# Side-chain substitutions in a minibinder against a phage protein

Target, a phage protein: MNELTRLKDAITSTIKLAMPQLQTVEAFPKMLEGITEPALHYAITGLDQAADPGDGRSCLRATFEARVRVDPELAQAPLQAAVLAAQLLELLRCQQWNLDFVEGATAVWAKPAGTAADPAYRAEWIVQWQQLVYLGQEQWPWPDQPPGTLVLGFSPDTGPGHEDRYQSPEHMA

Starting minibinder, 81 residues: NQEIFLALKSEDYSVFLRIDIEPEGDEYYINIYLVIKSKKRIKSITEEKKAKTLEEALKIGFKVAFEVMKNAEKLVKLIEQ

Backbone model:
């Protein structure tokens, strides 16, 4: 199971446990028809390359968007949607979904979904956040060294494919 | 450009440090990239420093690497809070 699938499953299960009032929690929904409210739908809406960690893994900044919606026929539907959004904001504080390849959520915000003529939108809020996600496995190309090993590389013999050109300061004398 | 790498690894944790020293204009930029992983958490810390000479930049880089080596277990405990 790849890291993004594990992340999706962890997000979905965590939200279901923390917000049991939600009747629907769904990742990457195809359609919104037949949704039982209160509902939360989310997806990854952006992936950016983040700074290279240097340990053989890829680091991506994933942008998430969740939409929380209540029954628009409720008298206080806008307030109830805002309450659900606030609960999700609280859940996102320092949230790593208990995964060792995802950093805590950042750039978190929430806003109403809009003022469109469709009455359903008055009962919906958007929550957006970002997380760093590490893909792949740690690689230390200087094999099975004891803890505390330092290696030093000099241009142009630096970066991927040049691992045999790095030396320990202790071995350079 | 020069790079310094440090890996501290055990069954319970890993700490990876990359320091890139890059000239720009009449200065050297020391870009520090630290990734700390435990069984349940991962966190990166980034920092940029400047120096006027390559010798000063390398001194800063090795000082940071030495502090990470000395304090690896403390760093791991901090990310688990």
């Amino acid at each position: 199971m790849n890291e993004l699938t594990r992340l999706k499953d962890a997000i979905t299960s965590t939200i279901k446990l923390a917000m049991p009032q939600l009747q629907t929690v769904e990742a990457f929904p195809k359609m919104l028809e037949g949704i039982t409210e209160p509902a939360l739908h989310y997806a990854i809406t952006g992936l950016d390359q983040a700074a290279d960690p240097g340990d053989g893994r890829s680091c991506l900044r994933a942008t998430f968007e969740a939409r929380v919606r209540v029954d628009p026929e409720l008298a206080q539907a806008p307030l109830q949607a805002a309450v659900l959004a606030a609960q999700l904001l609280e859940l996102l504080r320092c949230q790593q979904w208990n995964l060792d390849f995802v950093e805590g959520a950042t750039a978190v915000w929430a806003k109403p979904a809009g003022t469109a003529a469709d009455p359903a939108y008055r009962a919906e809020w958007i929550v957006q956040w970002q997380q760093l996600v590490y893909l792949g496995q740690e690689q230390w190309p200087w094999p099975d060294q004891p803890p505390g090993t330092l290696v030093l590389g000099f241009s142009p013999d630096t970066g991927p494919g040049h691992e045999d050109r790095y030396q320990s300061p202790e071995h350079m004398a | 450009n020069q790079e310094i790498f440090l890996a501290l690894k055990s069954e319970d944790y890993s700490v990876f440090l990359r320091i890139d020293i890059e000239p720009e204009g009449d200065e050297y930029y020391i870009n520090i990239y630290l990734v700390i992983k435990s069984k349940k958490r991962i966190k990166s810390i980034t920092e940029e420093k400047k120096a006027k000479t390559l010798e000063e930049a390398l001194k800063i880089g090795f000082k940071v690497a030495f502090e990470v080596m000395k304090n690896a277990e403390k760093l791991v405990k901090l990310i688990e809070q």

The site combined a target strand, Val151 to Gly153, with loops carrying Asp52 to Arg57, Gln96 to Glu103 and Glu138 to Trp142. The binder's first strand paired with that target strand, while its other three strands lay against the loops and its helix covered the target's Leu150 and Leu152.

Every structure and outcome here came from computation, so the rankings reflect predicted interface quality and no affinity was measured. Each candidate carried substitutions in the binder and was compared with the incumbent, the best design up to that point.

## The third strand near Arg57 and Asp100

Candidate 1 introduced Lys37→His on the third strand. The lysine had formed a salt bridge with the target's Asp100, but also sat close to the positive charge of its Arg57. The substitution was predicted to improve binding, and it was carried forward. His37 hydrogen-bonded to the target's Arg57 and Glu138 and to the backbone of Asp100. A mostly neutral ring probably relieved the repulsion while still finding polar partners, which outweighed the lost salt bridge.

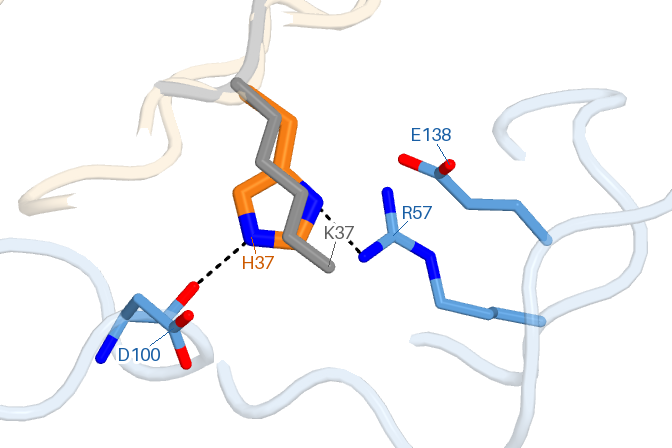
Lys37→His beside target Arg57, Asp100 and Glu138, with the old side chain in gray, the new one in orange and target residues in blue. Each close-up shows one of several predicted models, with close polar atoms joined by dashes; the text goes by what most predictions agree on, which may be fewer bonds.

## The N-terminus and the paired strand

Candidate 2 combined Asn1→Arg, Phe5→Leu and Val35→Ile. Asn1 had shared a backbone hydrogen bond with the target's Ser155, Phe5 had rested against its Trp142 and Tyr166, and Val35 against its Pro53. This candidate ranked worse. Those contacts survived, and Leu5 and Ile35 even added the target's Val151 and Tyr134, respectively. Leucine may have suited its aromatic neighbors less well than a ring did, but no single substitution could be blamed.

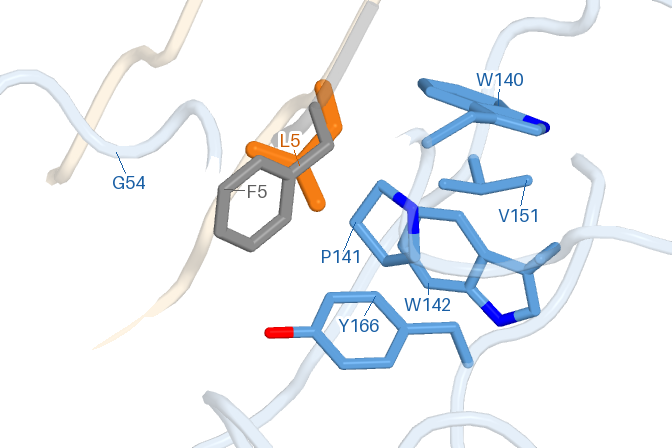
Phe5→Leu among target Trp140, Trp142, Val151 and Tyr166.

Candidate 3 tested Asn1→Met alone, at a position that met the target's Ser155 only through its backbone. Binding was predicted to diminish. Methionine kept the same hydrogen bond and added nothing, so the contacts offered no explanation.

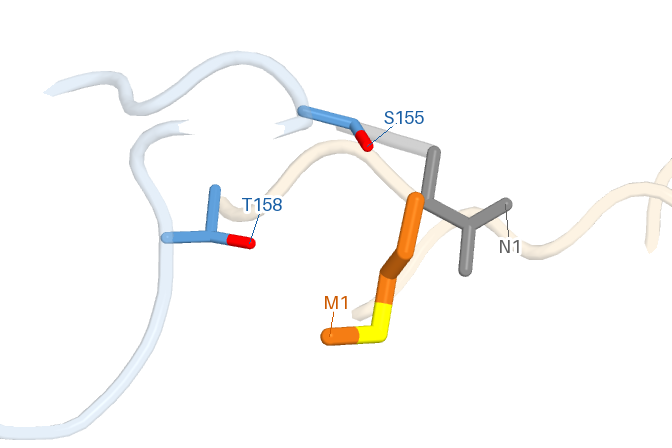
Asn1→Met next to target Ser155 and Thr158.

Candidate 4 altered the first strand with Gln2→His, Glu3→Gln and Phe5→Trp. Gln2 had leaned on the target's Phe154, Glu3 had touched its Thr158 and hydrogen-bonded to Tyr166, and Phe5 had lain against Trp142 and Tyr166. Together the substitutions were predicted to stabilize the complex, making this the incumbent.

His2 added a hydrogen bond to the backbone of the target's Ser155, Gln3 kept the bond to Tyr166, and Trp5 extended the aromatic packing to Trp140. The strand pairing with the target's Val151 and Gly153 held. The broad indole plausibly covered the aromatic patch more fully, although the gain belonged to the set as a whole.

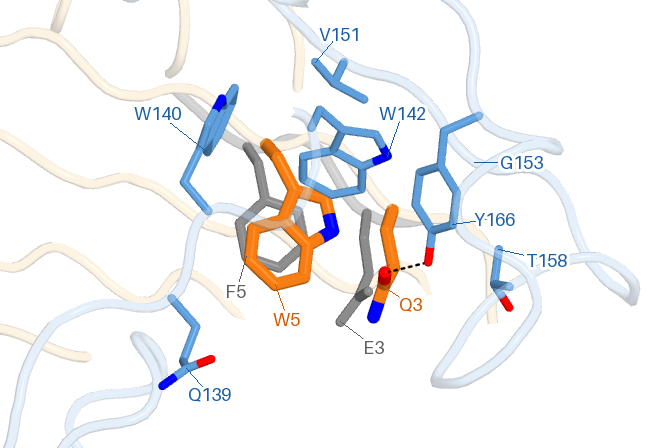
Phe5→Trp and Glu3→Gln with target Trp140, Trp142, Val151, Gly153 and Tyr166.

Candidate 5 paired Asn1→Met with Lys49→Leu. The backbone of Asn1 now bonded to the target's Thr158, while Lys49, on the fourth strand, had no lasting contact with the target. The pair ranked better, and both substitutions were kept. Met1 made backbone hydrogen bonds to both Ser155 and Thr158, and Leu49 stayed clear of the interface. Since methionine alone had ranked worse earlier, either its effect depended on the altered first strand or Leu49 helped indirectly, perhaps through the binder's own fold.

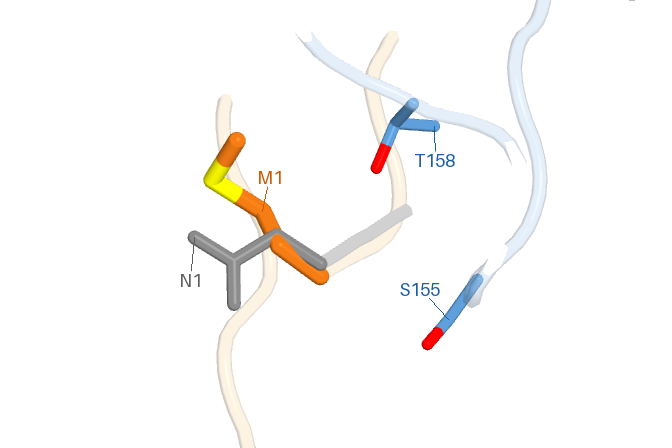
Asn1→Met in the altered first-strand setting, near target Ser155 and Thr158.

## Across the face of the sheet

Candidate 6 carried Lys9→Arg, Phe16→His and Ile42→Glu. Lys9 had formed a salt bridge with the target's Glu138 and touched its Pro147. Phe16 had lain over the target's Asp55, and Ile42 had nestled among its Arg57, Asp100, Phe101 and Tyr134. The combination was predicted to impair binding severely. No binding arrangement could be modelled with confidence, leaving no new contacts to interpret. A carboxylate in a partly hydrophobic niche beside Asp100 was one plausible cause, and the change of ring at position 16 was another.

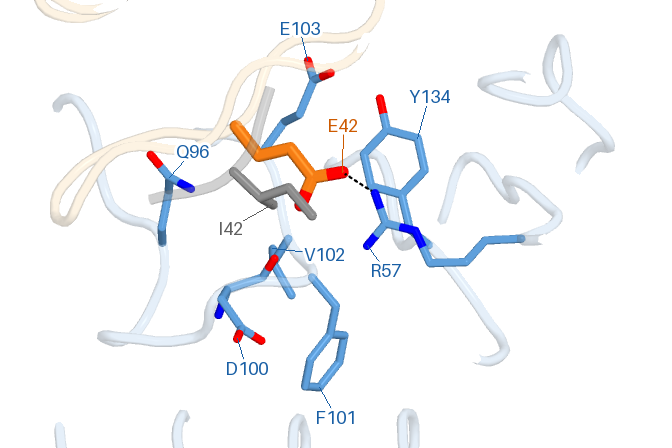
Ile42→Glu with target Arg57, Asp100, Phe101 and Tyr134.

Candidate 7 brought together Met1→Asp, Trp5→Tyr and Arg41→Lys. Met1 had bonded to the target's Ser155 and Thr158, Trp5 had occupied the aromatic patch, and Arg41 had hydrogen-bonded to the target's Gln96. It ranked far worse. Tyr5 retained the aromatic partners, but Asp1 lost Thr158, Lys41 touched Gln96 without bonding, and the binder's His2 let go of Ser155. Weaker anchoring at both ends of the interface may have contributed, even though the binder's Arg18 gained a salt bridge to the target's Asp52.

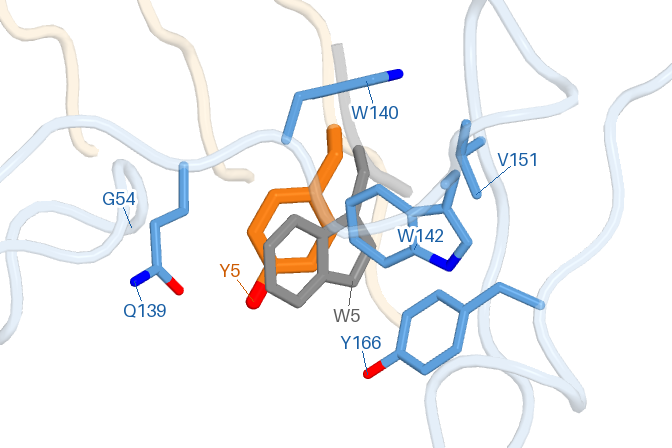
Trp5→Tyr beside target Gly54, Trp140, Trp142 and Tyr166.

Candidate 8 restored two starting residues through Gln3→Glu and His37→Lys. Gln3 had hydrogen-bonded to the target's Tyr166, and His37 to its Arg57 and the Asp100 backbone. The reversal was predicted to destabilize the complex. Glu3 kept the Tyr166 bond, and Lys37 regained the salt bridge to Asp100 along with its closeness to Arg57. The result agreed with the repulsion inferred from candidate 1, though a share from Glu3 could not be excluded.

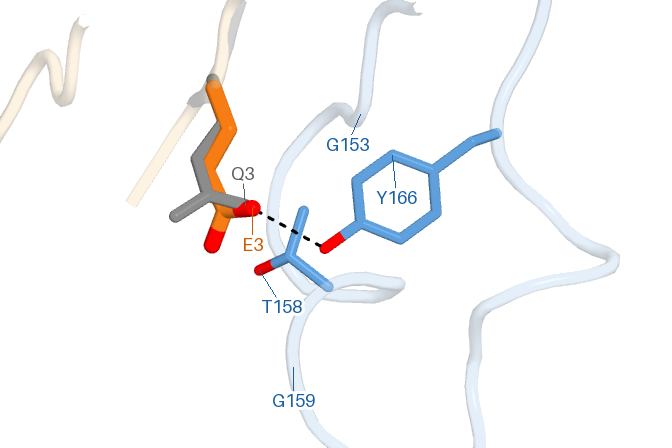
Gln3→Glu near target Gly153, Thr158 and Tyr166.

Candidate 9 made the substitutions Phe16→Val and Val35→Ile. Both original residues had touched the target's Asp55, and Val35 had also met its Pro53. Predicted binding was sharply diminished. Val16 still reached Asp55, while Ile35 kept Pro53 and traded Asp55 for Tyr134. Nearby, the binder's Arg18 lost its hold on the target's Gly54. Changing the shapes of these side chains may have reseated the sheet on that loop, but their effects were not separated.

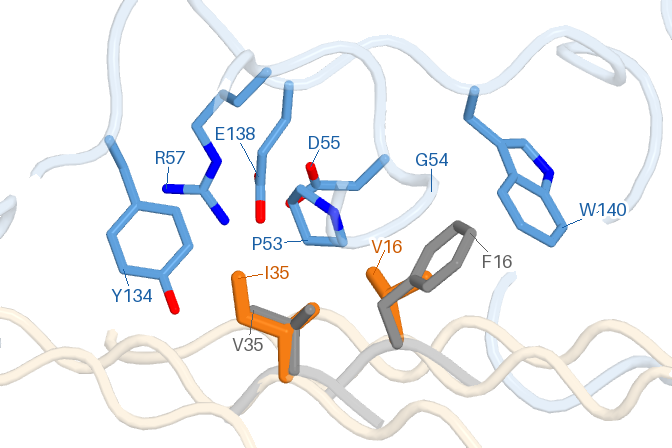
Val35→Ile and Phe16→Val with target Pro53, Gly54, Asp55 and Tyr134.

## The turn facing Gln96 to Asp100

Candidate 10 contained Lys39→His and Arg41→Ser. Lys39, in the loop before the fourth strand, had only grazed the target's Asp100, whereas Arg41 had both bonded to and lain along its Gln96. The candidate ranked worse than the incumbent. His39 remained peripheral, and Ser41 kept a hydrogen bond to Gln96 but lost the packing. The binder's His37 also lost its bond to the Asp100 backbone. Serine's short reach may have left this edge less supported, although His39 could have contributed.

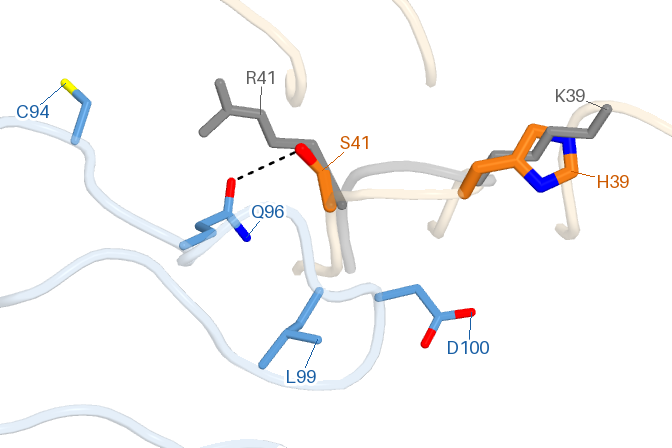
Arg41→Ser and Lys39→His facing target Gln96, Leu99 and Asp100.

Candidate 11 changed the same loop with Lys40→Tyr. The lysine had brushed the target's Gln96, Leu99 and Asp100. Predicted binding was essentially unchanged, and the incumbent stayed. Tyrosine made similarly faint contacts, now including Asn98, which suggested that the position was too peripheral for either charge or ring to matter much.

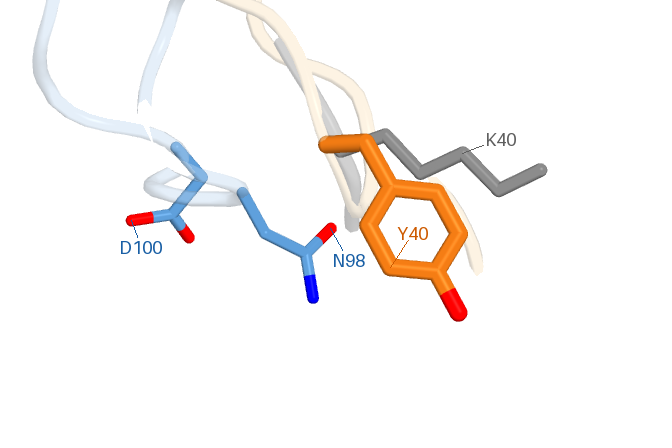
Lys40→Tyr near target Asn98 and Asp100.

## The strand end beside Tyr166

Candidate 12 joined Met1→Leu with Gln3→Arg. Met1 had made backbone bonds to the target's Ser155 and Thr158, and the Gln3 side chain had bonded to its Tyr166. The pair was predicted to destabilize the complex greatly. Leu1 preserved the terminal bonds, and Arg3 kept its backbone pairing with Gly153 but lost Tyr166. Glutamate and glutamine can both accept a hydrogen bond from a tyrosine hydroxyl, whereas the longer arginine is a donor. That made position 3 the likelier cause, though it was not tested alone.

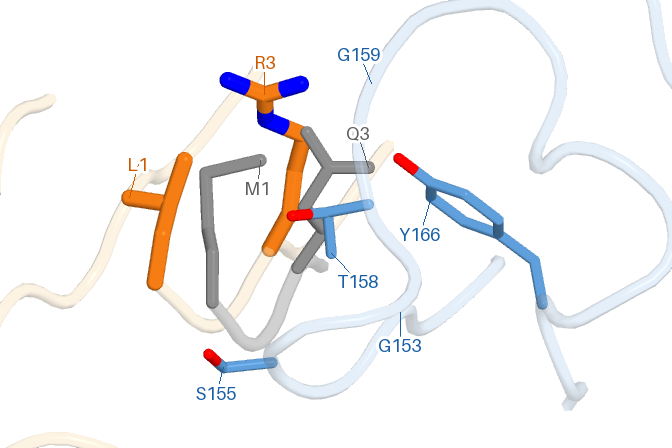
Gln3→Arg and Met1→Leu with target Gly153, Ser155, Thr158 and Tyr166.

## The Gly54 loop and the Glu103 edge

Candidate 13 introduced Arg18→Tyr on the second strand. The arginine had lain against the target's Gly54 and hydrogen-bonded to its backbone. This single substitution ranked far worse, and the binder could no longer be placed reliably on the target. A flexible, positive side chain probably suited the exposed backbone between the target's Asp52 and Asp55 in a way that a rigid, neutral ring could not.

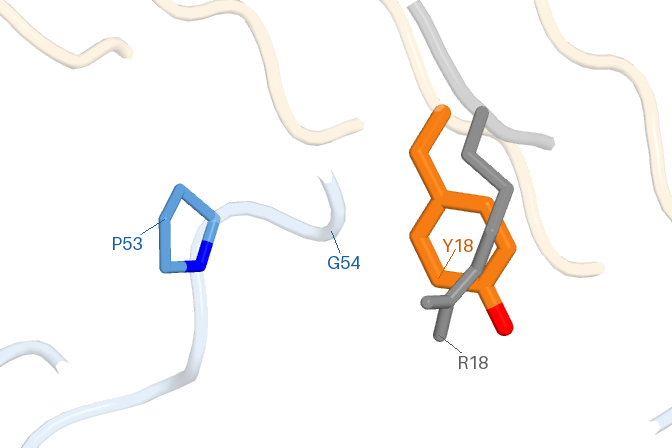
Arg18→Tyr beside target Pro53 and Gly54.

Candidate 14 tested Lys43→Phe on the fourth strand, where the lysine had formed a salt bridge with the target's Glu103. A large impairment of binding was predicted. Phe43 made only glancing contact with Glu103, and the binder's Arg18 and Tyr33 lost contacts with the target's Pro53–Gly54 segment. Removing the charge pair likely cost an anchor at the edge of the sheet.

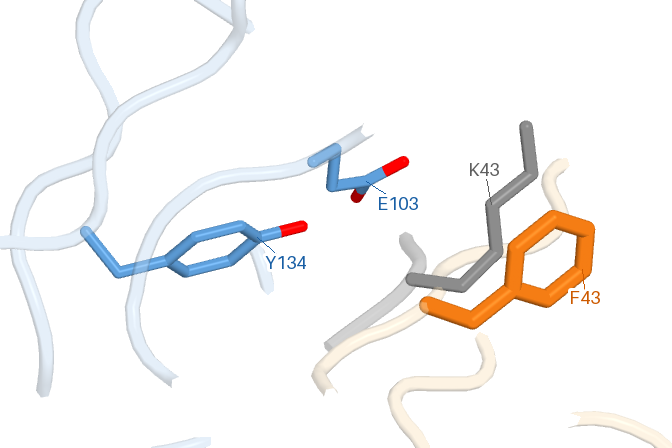
Lys43→Phe near target Glu103 and Tyr134.

Candidate 15 combined Phe16→Leu, Arg41→Val and Lys43→Leu, at positions that had contacted the target's Asp55, Gln96 and Glu103, respectively. It ranked far worse, and its modelled placement was too uncertain to yield contacts. Valine and leucine could not supply the former side-chain hydrogen bond and salt bridge, but the lost aromatic ring might have mattered as much.

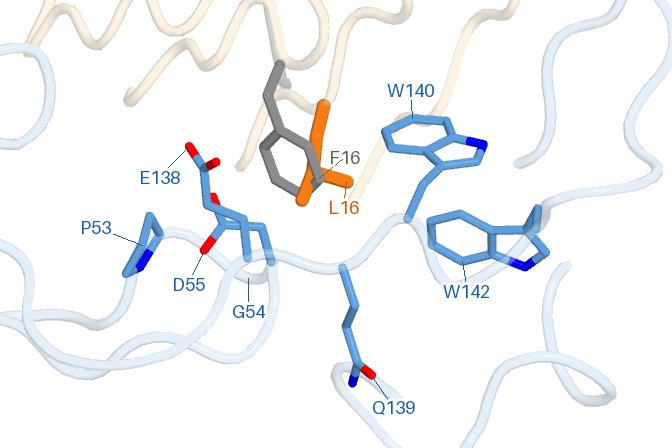
Phe16→Leu with target Gly54, Asp55, Glu138 and Trp140.

Candidate 16 isolated Phe16→Leu, replacing only the ring that lay over the target's Asp55. This too was predicted to diminish binding greatly. Leu16 still touched Asp55, yet the binder's Arg18 lost the target's Gly54, and its Tyr33 lost Pro53. Phenylalanine's size and flat shape seemed to keep neighboring residues seated on the loop, a reading consistent with the poor ranks of the candidates carrying histidine or valine here.

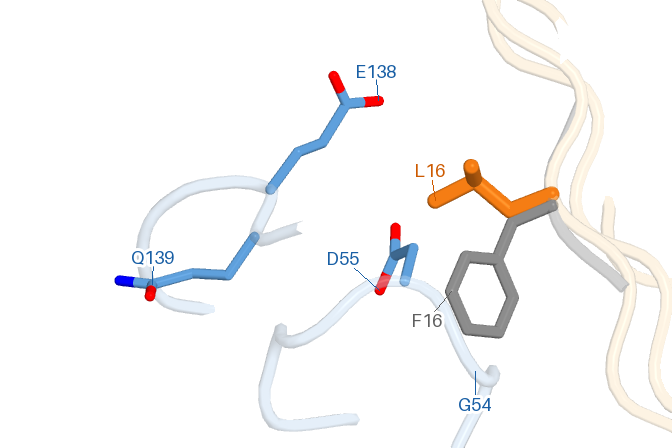
Phe16→Leu as a lone substitution, beside target Gly54, Asp55 and Glu138.

## The resulting complex

Candidate 5 was the best design overall. It ranked far better than the start and had a confidently predicted interface. It carried Asn1→Met, Gln2→His, Glu3→Gln, Phe5→Trp, Lys37→His and Lys49→Leu.

Its sequence: MHQIWLALKSEDYSVFLRIDIEPEGDEYYINIYLVIHSKKRIKSITEELKAKTLEEALKIGFKVAFEVMKNAEKLVKLIEQ

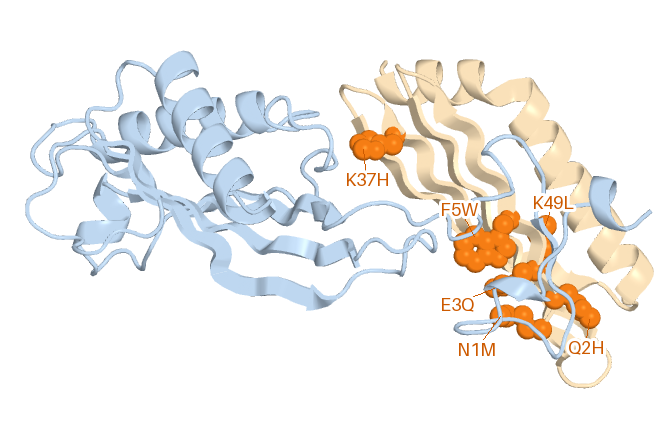
The whole final complex, with the target in pale blue, the binder in pale orange and side chains that differ from the start as orange spheres.

## What the target wanted from a binder

The predictions favored a first strand paired with the target's Val151 and Gly153, with a hydrogen-bond acceptor at binder position 3 for Tyr166 and a large aromatic at position 5 for Trp140, Trp142 and Tyr166. Both preferences rested on combined substitutions. The binder's Ile4, Leu6, Phe62, Phe66 and Met69 gave hydrophobic cover to the target's Leu150 and Leu152, but were never varied.

The clearest evidence favored the binder's Phe16 and Arg18 against the target's Gly54–Asp55 loop, Lys43 opposite its Glu103, and the polar, largely neutral His37 between its Arg57 and Asp100. With less certainty, the predictions supported a hydrophobic residue at binder position 42 and a long hydrogen-bond donor at 41. Position 40 tolerated tyrosine, and the benefit of methionine at position 1 remained unresolved.

They argued against a positive charge beside the target's Arg57, a smaller aliphatic residue at binder position 16, and aromatic rings in place of the charged anchors at 18 and 43.